# An antibody Fv against a fibronectin type-III domain

The surface this antibody covers is a stretch of β-strands and neighbouring loops, where acidic side chains lie near an arginine and a proline-rich segment. It belongs to a fibronectin type-III domain-containing protein from Amniota. Every structure and every effect on binding here is computed, not measured.

Target sequence: MSGANSKSLAFTGVLLSCLETILSANTAPDIPVIDQAYSKLSNSITVEWRAVPGATNYMLTAQDGDSFVETIVKSSPGTVTGLKPATLYRITVRSINSGGKSQPSPFRKVKTGGLSKSYVKFCMLL

Starting design: VH: QVQLVQSGAEVKKPGASVKVSCKASGYTFTDSVINWVRQAPGQGLEWIGWINPKNGNTKYNEKFKGRVTMTRDTSISTAYMELSRLRSDDTAVYYCATRAKVGSSSGIYWGQGTLVTVSS VL: DIQMTQSPSSLSASVGDRVTITCKASQNYQGYHAWFQQKPGKAPKALIYSDNKLQSGVPSRFSGSGSGTDFTLTISSLQPEDFATYYCQQNFEGTWTFGQGTKLEIK

The two are predicted to dock like this:
Amino acid sequence: MSGANSKSLAFTGVLLSCLETILSANTAPDIPVIDQAYSKLSNSITVEWRAVPGATNYMLTAQDGDSFVETIVKSSPGTVTGLKPATLYRITVRSINSGGKSQPSPFRKVKTGGLSKSYVKFCMLL
Amino acid sequence: QVQLVQSGAEVKKPGASVKVSCKASGYTFTDSVINWVRQAPGQGLEWIGWINPKNGNTKYNEKFKGRVTMTRDTSISTAYMELSRLRSDDTAVYYCATRAKVGSSSGIYWGQGTLVTVSS
Amino acid sequence: DIQMTQSPSSLSASVGDRVTITCKASQNYQGYHAWFQQKPGKAPKALIYSDNKLQSGVPSRFSGSGSGTDFTLTISSLQPEDFATYYCQQNFEGTWTFGQGTKLEIK
């Protein structure tokens, strides 16, 4: 094995220590808490939460009974799209790292906006 | 009146496949997913998966992944569940179920069940 | 994986009794919760959906309550037609998970 020298031995020791640290810290991050959740458009909900230490990503879920939409984002705020208009959703956030996903945050109820008033007025005038 | 009507009982040998149908009426078929659930004799309820009739998307319980296929025919408001490579512990009553809205009423509705018997 | 544990697994009660059945989720997934009634040889029948909403056509003596991991079905005054097996269920992100069932028998 060419390349086995004092630097290689020191590198091997550091690598083993890193592996032990990674294995000992292999747990999902803490559960997020939603600060605000709201809908400005008929097809989306925006969610704000405080950053969770150690999280690399977050999973946002909007659920209406058996129907649900998931979105993965790197940081707050995040927006879930593809939602039905005028529909009440349960919104949760999970934090994610190499150790897994947290349990979901306590949910918030958010109703998506209705169809545009301009569109509705136009249809009524016809 | 929401109604889910399933195909009749089946007797199969190990290694065969079975395809159970579920015909929906009384609501808009494409508005709700169809769940499939089974119950072995004297046992509890076990979720198999769902199909979304609007787009054909499915989600399967990992226990059945690779052996189950769910399909639908929107022209006759019918969902199908096919289970392959049958074995004796697949003997059960198979149900379809959906969450549906009709006017202001909402709820969860079940088919009558289909007995599938797998025996040598 | 979510596990739903019902308590008790069976009980005996008399007509007119108040009955409480509990269901505990192994984790708090914030999902939708339901209760089903099943009589021998029959399909399950929904009693409660979306945690505490009464299915149309179900008598008001049935009620659902709870949040987080703990959910309860209450029958305020037991009737002869209520002797059956009861299942709790959670729907989280499209996945259905059932409790093991509670058999309610006449005393």

Antibody residues carry H: or L: for the heavy or light chain, and target residues have no prefix. Numbering runs sequentially along each chain, without an antibody numbering scheme.

## 1. H:Ser104 and L:Glu93

We begin with aspartate in place of H:Ser104, which has no steady target contact, and glutamine in place of L:Glu93, which hydrogen-bonds to Thr61 and Gln63 and lies near the like-charged Glu70. Computed binding goes down. No reliable pose emerges, and we cannot tell which replacement is responsible.

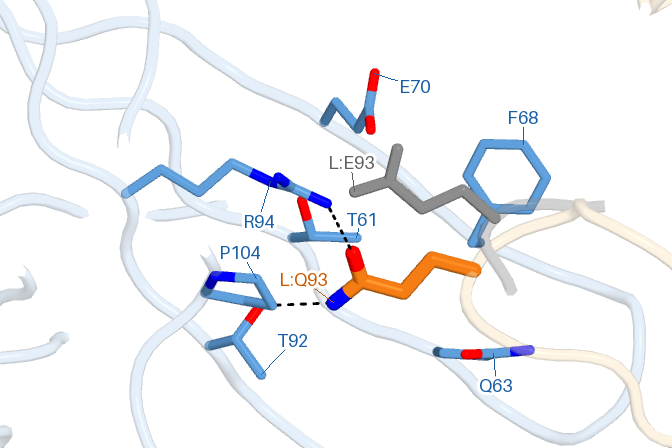
Glutamine in place of L:Glu93 near Thr61, Gln63 and Glu70, with the old side chain gray, the new one orange and target residues blue. Only one of the repeated predictions is pictured each time, with dashes for its possible hydrogen bonds; the description keeps to bonds found in a majority of the models.

## 2. L:Gln30 and L:Asn91

Next come asparagine in place of L:Gln30 and aspartate in place of L:Asn91. The glutamine rests on Thr92, Pro106 and Phe107, while L:Asn91 hydrogen-bonds to Gln63 and Asp66. The pair is predicted to diminish binding sharply, leaving the pose uncertain. Shorter reach at L:30 or repulsion from Asp66 could each contribute.

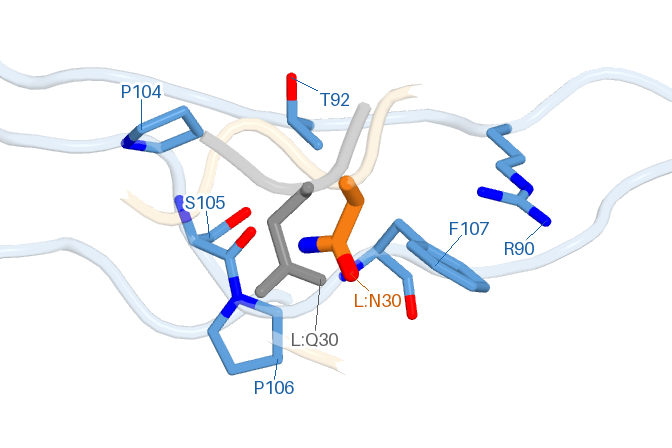
Asparagine in place of L:Gln30, overlaid on the earlier pose near Thr92, Pro106 and Phe107.

## 3. H:Asn35

This trial puts histidine in place of H:Asn35, a CDR-H1 residue that only grazes Asp66. Computed binding goes up, giving a new running best. Histidine packs against Asp66 and hydrogen-bonds to it. Its longer reach apparently outweighs lost light-chain contacts with Thr61, Gln103 and Pro104.

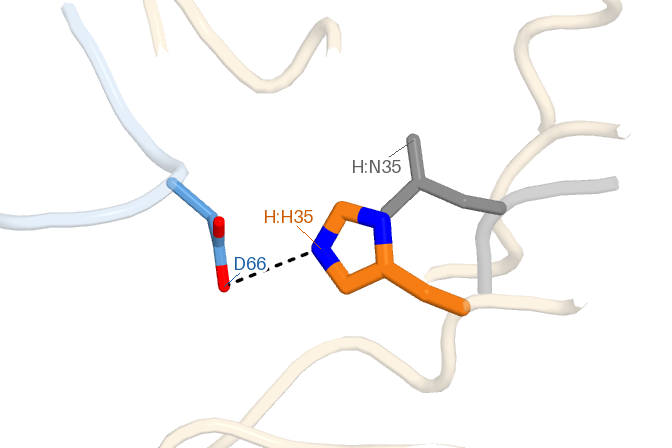
Histidine in place of H:Asn35, with Asp66.

## 4. L:Tyr32 and L:Glu93

Now we try aspartate in place of L:Tyr32 and phenylalanine in place of L:Glu93. The tyrosine lies against Gln63, Asp64, Gly65 and Arg90, and the glutamate touches Gln63 and Phe68. This is a much poorer predicted binder, with no dependable pose. Losing the tyrosine's broad contact is a plausible cause, though the two replacements are not separated.

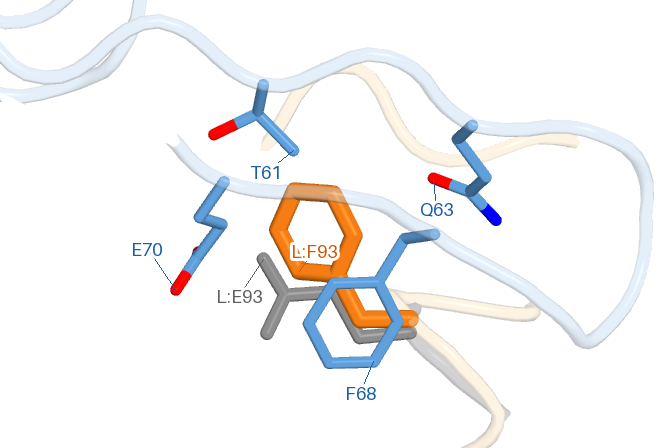
Phenylalanine in place of L:Glu93, with Thr61, Gln63, Phe68 and Glu70.

## 5. H:Ile108

In CDR-H3, tyrosine goes in place of H:Ile108, which makes no lasting contact with the target. The replacement is predicted to diminish binding. Tyrosine finds no steady partner either, and the light chain actually regains contacts with Thr61 and Pro104, so the contacts leave the decline unexplained.

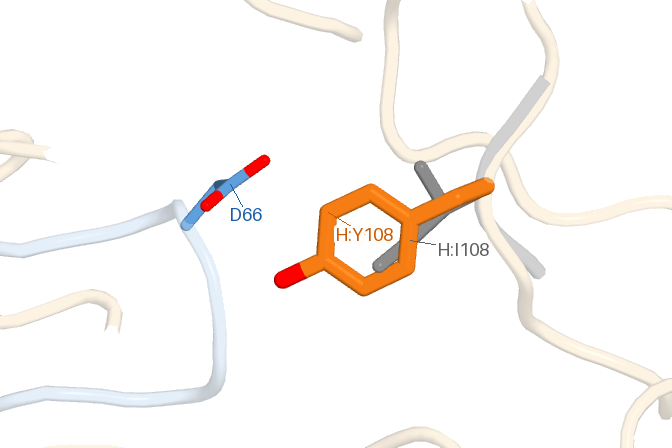
Tyrosine in place of H:Ile108 near Asp66, with the old binder overlaid on the new pose.

## 6. H:Val33

Back in CDR-H1, we put tyrosine in place of H:Val33, which leans on Asp66. The result is a better predicted binder, and it joins H:His35 in the running best. Tyrosine touches both Asp66 and Ser67, so the larger ring probably helps by covering more of this loop.

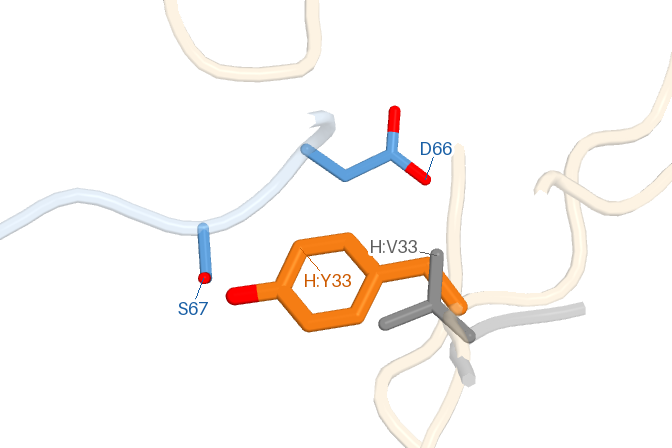
Tyrosine in place of H:Val33, with Asp66 and Ser67.

## 7. L:Gly94

What about tyrosine in place of L:Gly94, a CDR-L3 residue that just brushes Asp66? Computed binding holds about level, and glycine stays. The ring packs on Phe68 and hydrogen-bonds to Glu70, but H:Tyr33 loses its packing on Asp66 and H:His35 its hydrogen bond there. These and other gains and losses seem to cancel.

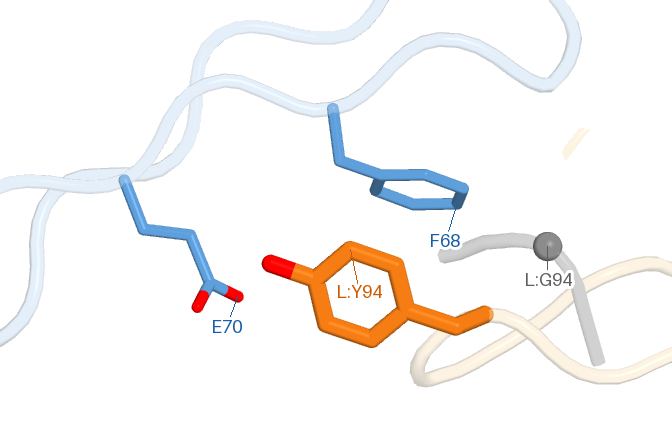
Tyrosine in place of L:Gly94 near Phe68 and Glu70, with the old binder overlaid on the new pose.

## 8. L:Ser50

In CDR-L2, we try threonine in place of L:Ser50, which scarcely meets Arg90. Predicted binding is essentially unchanged, so serine remains. Threonine touches Arg90 just as lightly, suggesting that its extra methyl group has little to do.

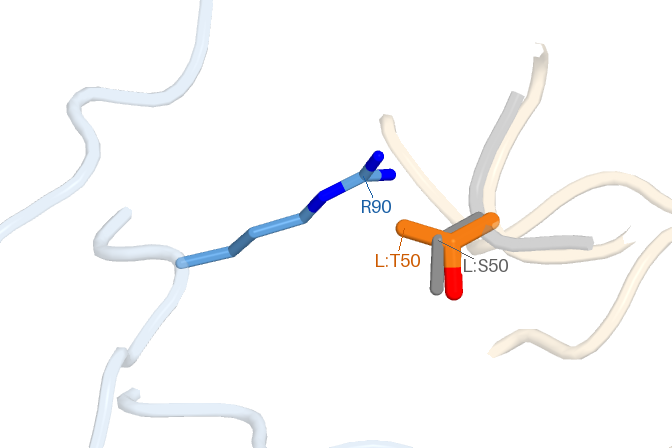
Threonine in place of L:Ser50, with Arg90.

## 9. L:Gln30

Here is phenylalanine in place of L:Gln30, which packs on Thr92 and on Ser105 through Phe107, and hydrogen-bonds to the Phe107 backbone. Computed binding goes down steeply. The ring still covers Ser105 through Phe107, but the Thr92 contact and the hydrogen bond disappear. The site seems to need a well-placed polar group as well as packing.

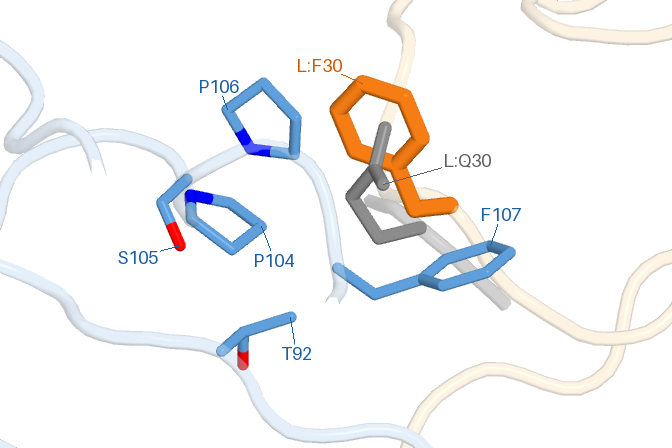
Phenylalanine in place of L:Gln30, with Thr92, Ser105, Pro106 and Phe107.

## 10. L:Asn91

We turn to arginine in place of L:Asn91, a hydrogen-bond partner of Asp66. The variant is a poorer predicted binder. Arginine does form a salt bridge with Asp66, but L:Tyr32 loses its packing on Asp64. The long side chain may crowd the site enough to outweigh the charge pairing.

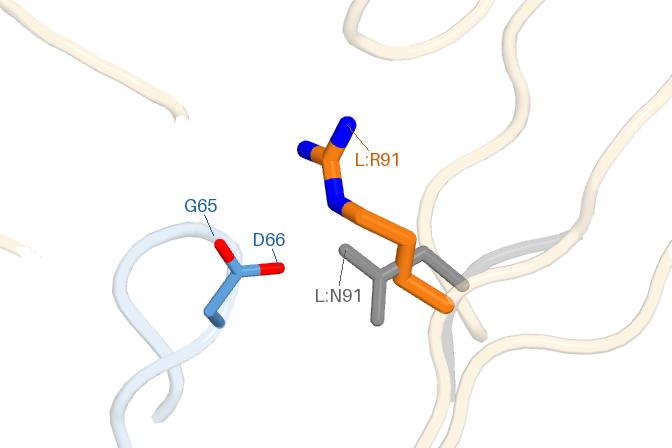
Arginine in place of L:Asn91, with Gly65 and Asp66.

## 11. L:Gln30 and L:Asn91

Asparagine in place of L:Gln30 and aspartate in place of L:Asn91 return, now alongside H:Tyr33 and H:His35. The original residues hydrogen-bond to the Phe107 backbone and Asp66, respectively. Once more, computed binding goes down a long way and the pose is unresolved. The heavy-chain gains evidently cannot compensate for this pair.

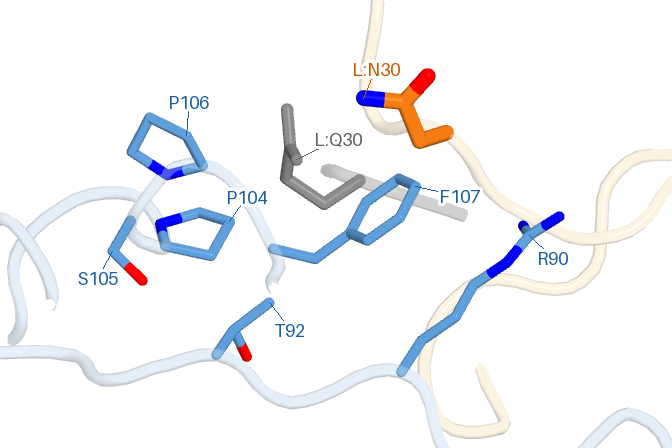
Asparagine in place of L:Gln30, with Thr92, Pro106 and Phe107.

## 12. L:Gly31

Next is glutamine in place of L:Gly31, whose backbone hydrogen-bonds to Arg90. This is predicted to diminish binding greatly. The hydrogen bond survives, so the contacts offer no explanation. Perhaps CDR-L1 needs glycine's small size or backbone freedom here.

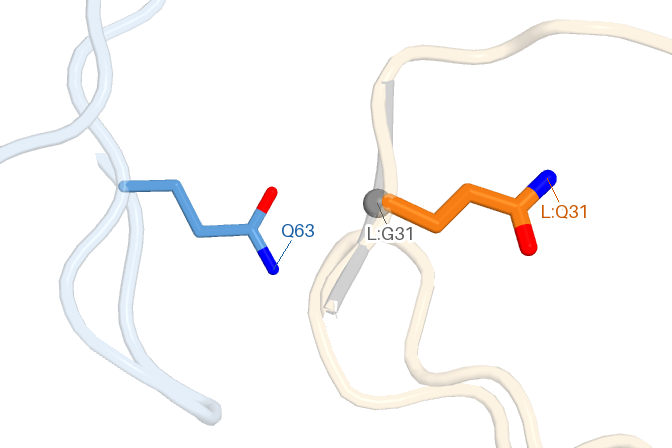
Glutamine in place of L:Gly31, with Gln63.

## 13. H:Arg99

In CDR-H3, proline goes in place of H:Arg99, which rests against Gly65. We get a far poorer predicted binder, without a trustworthy pose. Proline restricts the backbone and lacks an amide hydrogen, so it may distort the loop.

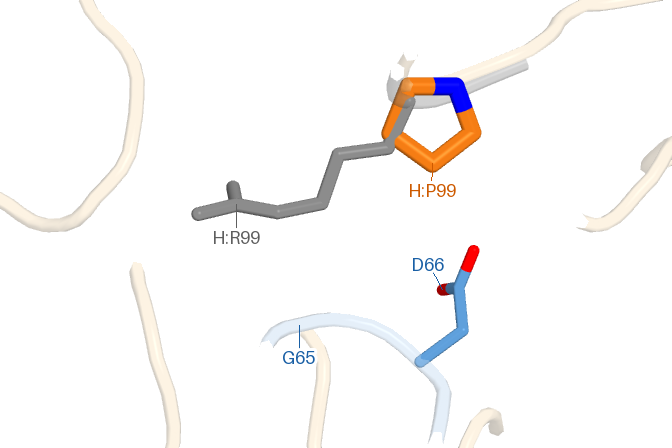
Proline in place of H:Arg99, overlaid on the earlier pose near Gly65 and Asp66.

## 14. H:Arg99 and L:Glu93

Now we pair leucine in place of H:Arg99 with glutamine in place of L:Glu93. The arginine touches Gly65, while the glutamate contacts Gln63 and Phe68, close to Glu70. Together they are predicted to boost binding, and both enter the running best.

Leucine keeps the Gly65 contact without a charge. Glutamine gives up Gln63 but stays on Phe68 and hydrogen-bonds to Glu70, plausibly turning repulsion into attraction. Neither earns sole credit, especially since this glutamine was also part of the first trial's decline.

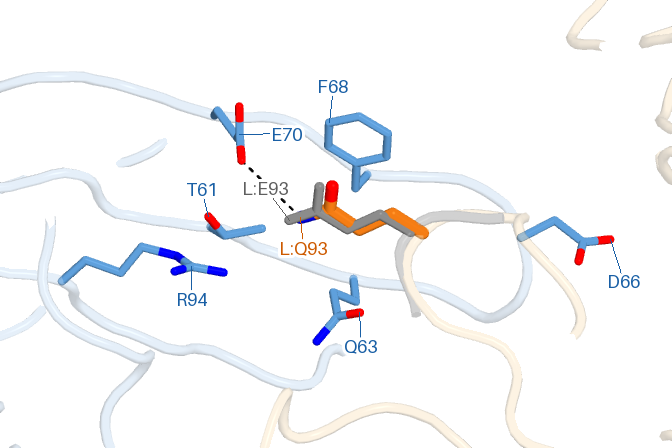
Glutamine in place of L:Glu93, with Gln63, Phe68 and Glu70.

## 15. L:Tyr32

We try arginine in place of L:Tyr32, which hydrogen-bonds to the Gln63 and Gly65 backbones and packs on Asp64, Gly65 and Arg90. Computed binding goes down heavily, and no convincing pose remains. Both variants with a charge here fare badly, suggesting that the flat ring and its hydroxyl are hard to replace.

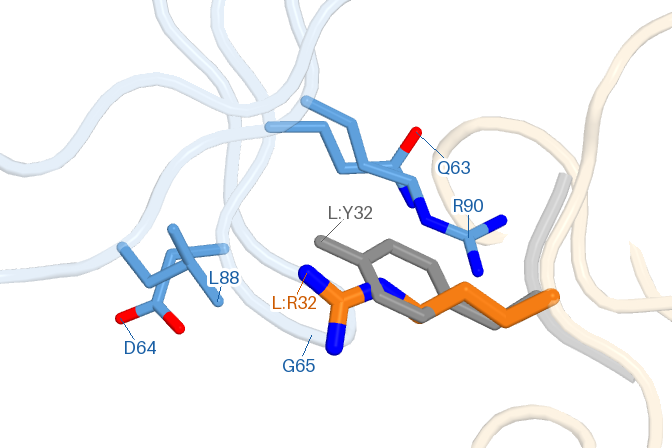
Arginine in place of L:Tyr32, with Gln63, Asp64, Gly65 and Arg90.

## 16. H:His35

This trial puts leucine in place of H:His35, which packs against Asp66 and hydrogen-bonds to it. The replacement is predicted to diminish binding severely. Leucine makes no steady contact, and the pose shifts, with H:Tyr33 leaving Asp66 for Phe68 and Glu70. Histidine's hydrogen bond probably helps hold the antibody in register.

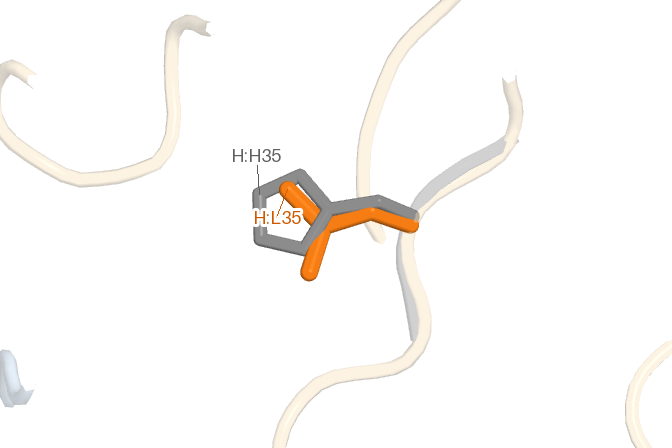
Leucine in place of H:His35, with the old binder overlaid on the new pose and no target residue near enough to draw.

## What this target wants

The overall best comes from trial 14 and carries H:Tyr33, H:His35, H:Leu99 and L:Gln93. It is a far better predicted binder than the start, with a confidently modelled interface.

Final design: VH: QVQLVQSGAEVKKPGASVKVSCKASGYTFTDSYIHWVRQAPGQGLEWIGWINPKNGNTKYNEKFKGRVTMTRDTSISTAYMELSRLRSDDTAVYYCATLAKVGSSSGIYWGQGTLVTVSS VL: DIQMTQSPSSLSASVGDRVTITCKASQNYQGYHAWFQQKPGKAPKALIYSDNKLQSGVPSRFSGSGSGTDFTLTISSLQPEDFATYYCQQNFQGTWTFGQGTKLEIK

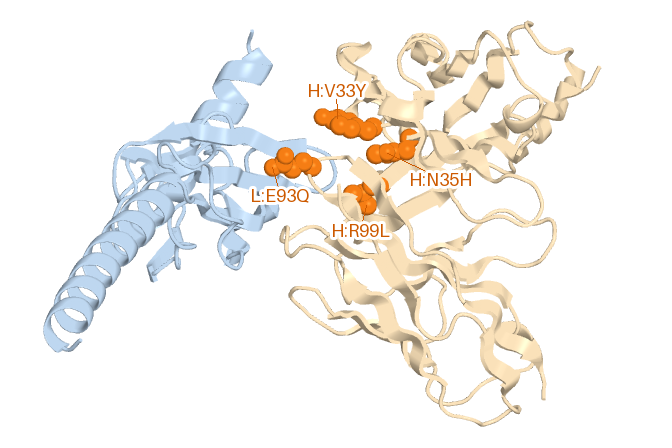
The final complex, with the target pale blue, the binder pale orange and side chains that differ from the start as orange spheres.

The predictions favor surrounding Asp66 with hydrogen-bond donors, here H:His35, L:Asn91 and L:Trp96, with a ring at H:33 extending the cover to Ser67. They favor keeping CDR-L1 intact: L:Gln30 reaches the Phe107 backbone, L:Gly31 meets Arg90, and L:Tyr32 spans Gln63 through Gly65. L:Asp51 pairs with Arg90, although no trial tests it. Leucine at H:99 against Gly65 and neutral glutamine at L:93 beside Glu70 are favored as a pair.

The predictions argue against nonpolar side chains at H:35 and L:30, bulk at L:31, charge at L:32 or L:91, proline at H:99 and tyrosine at H:108. A new salt bridge or aromatic contact seems worth little here if it disturbs the existing contacts around the Asp66 loop.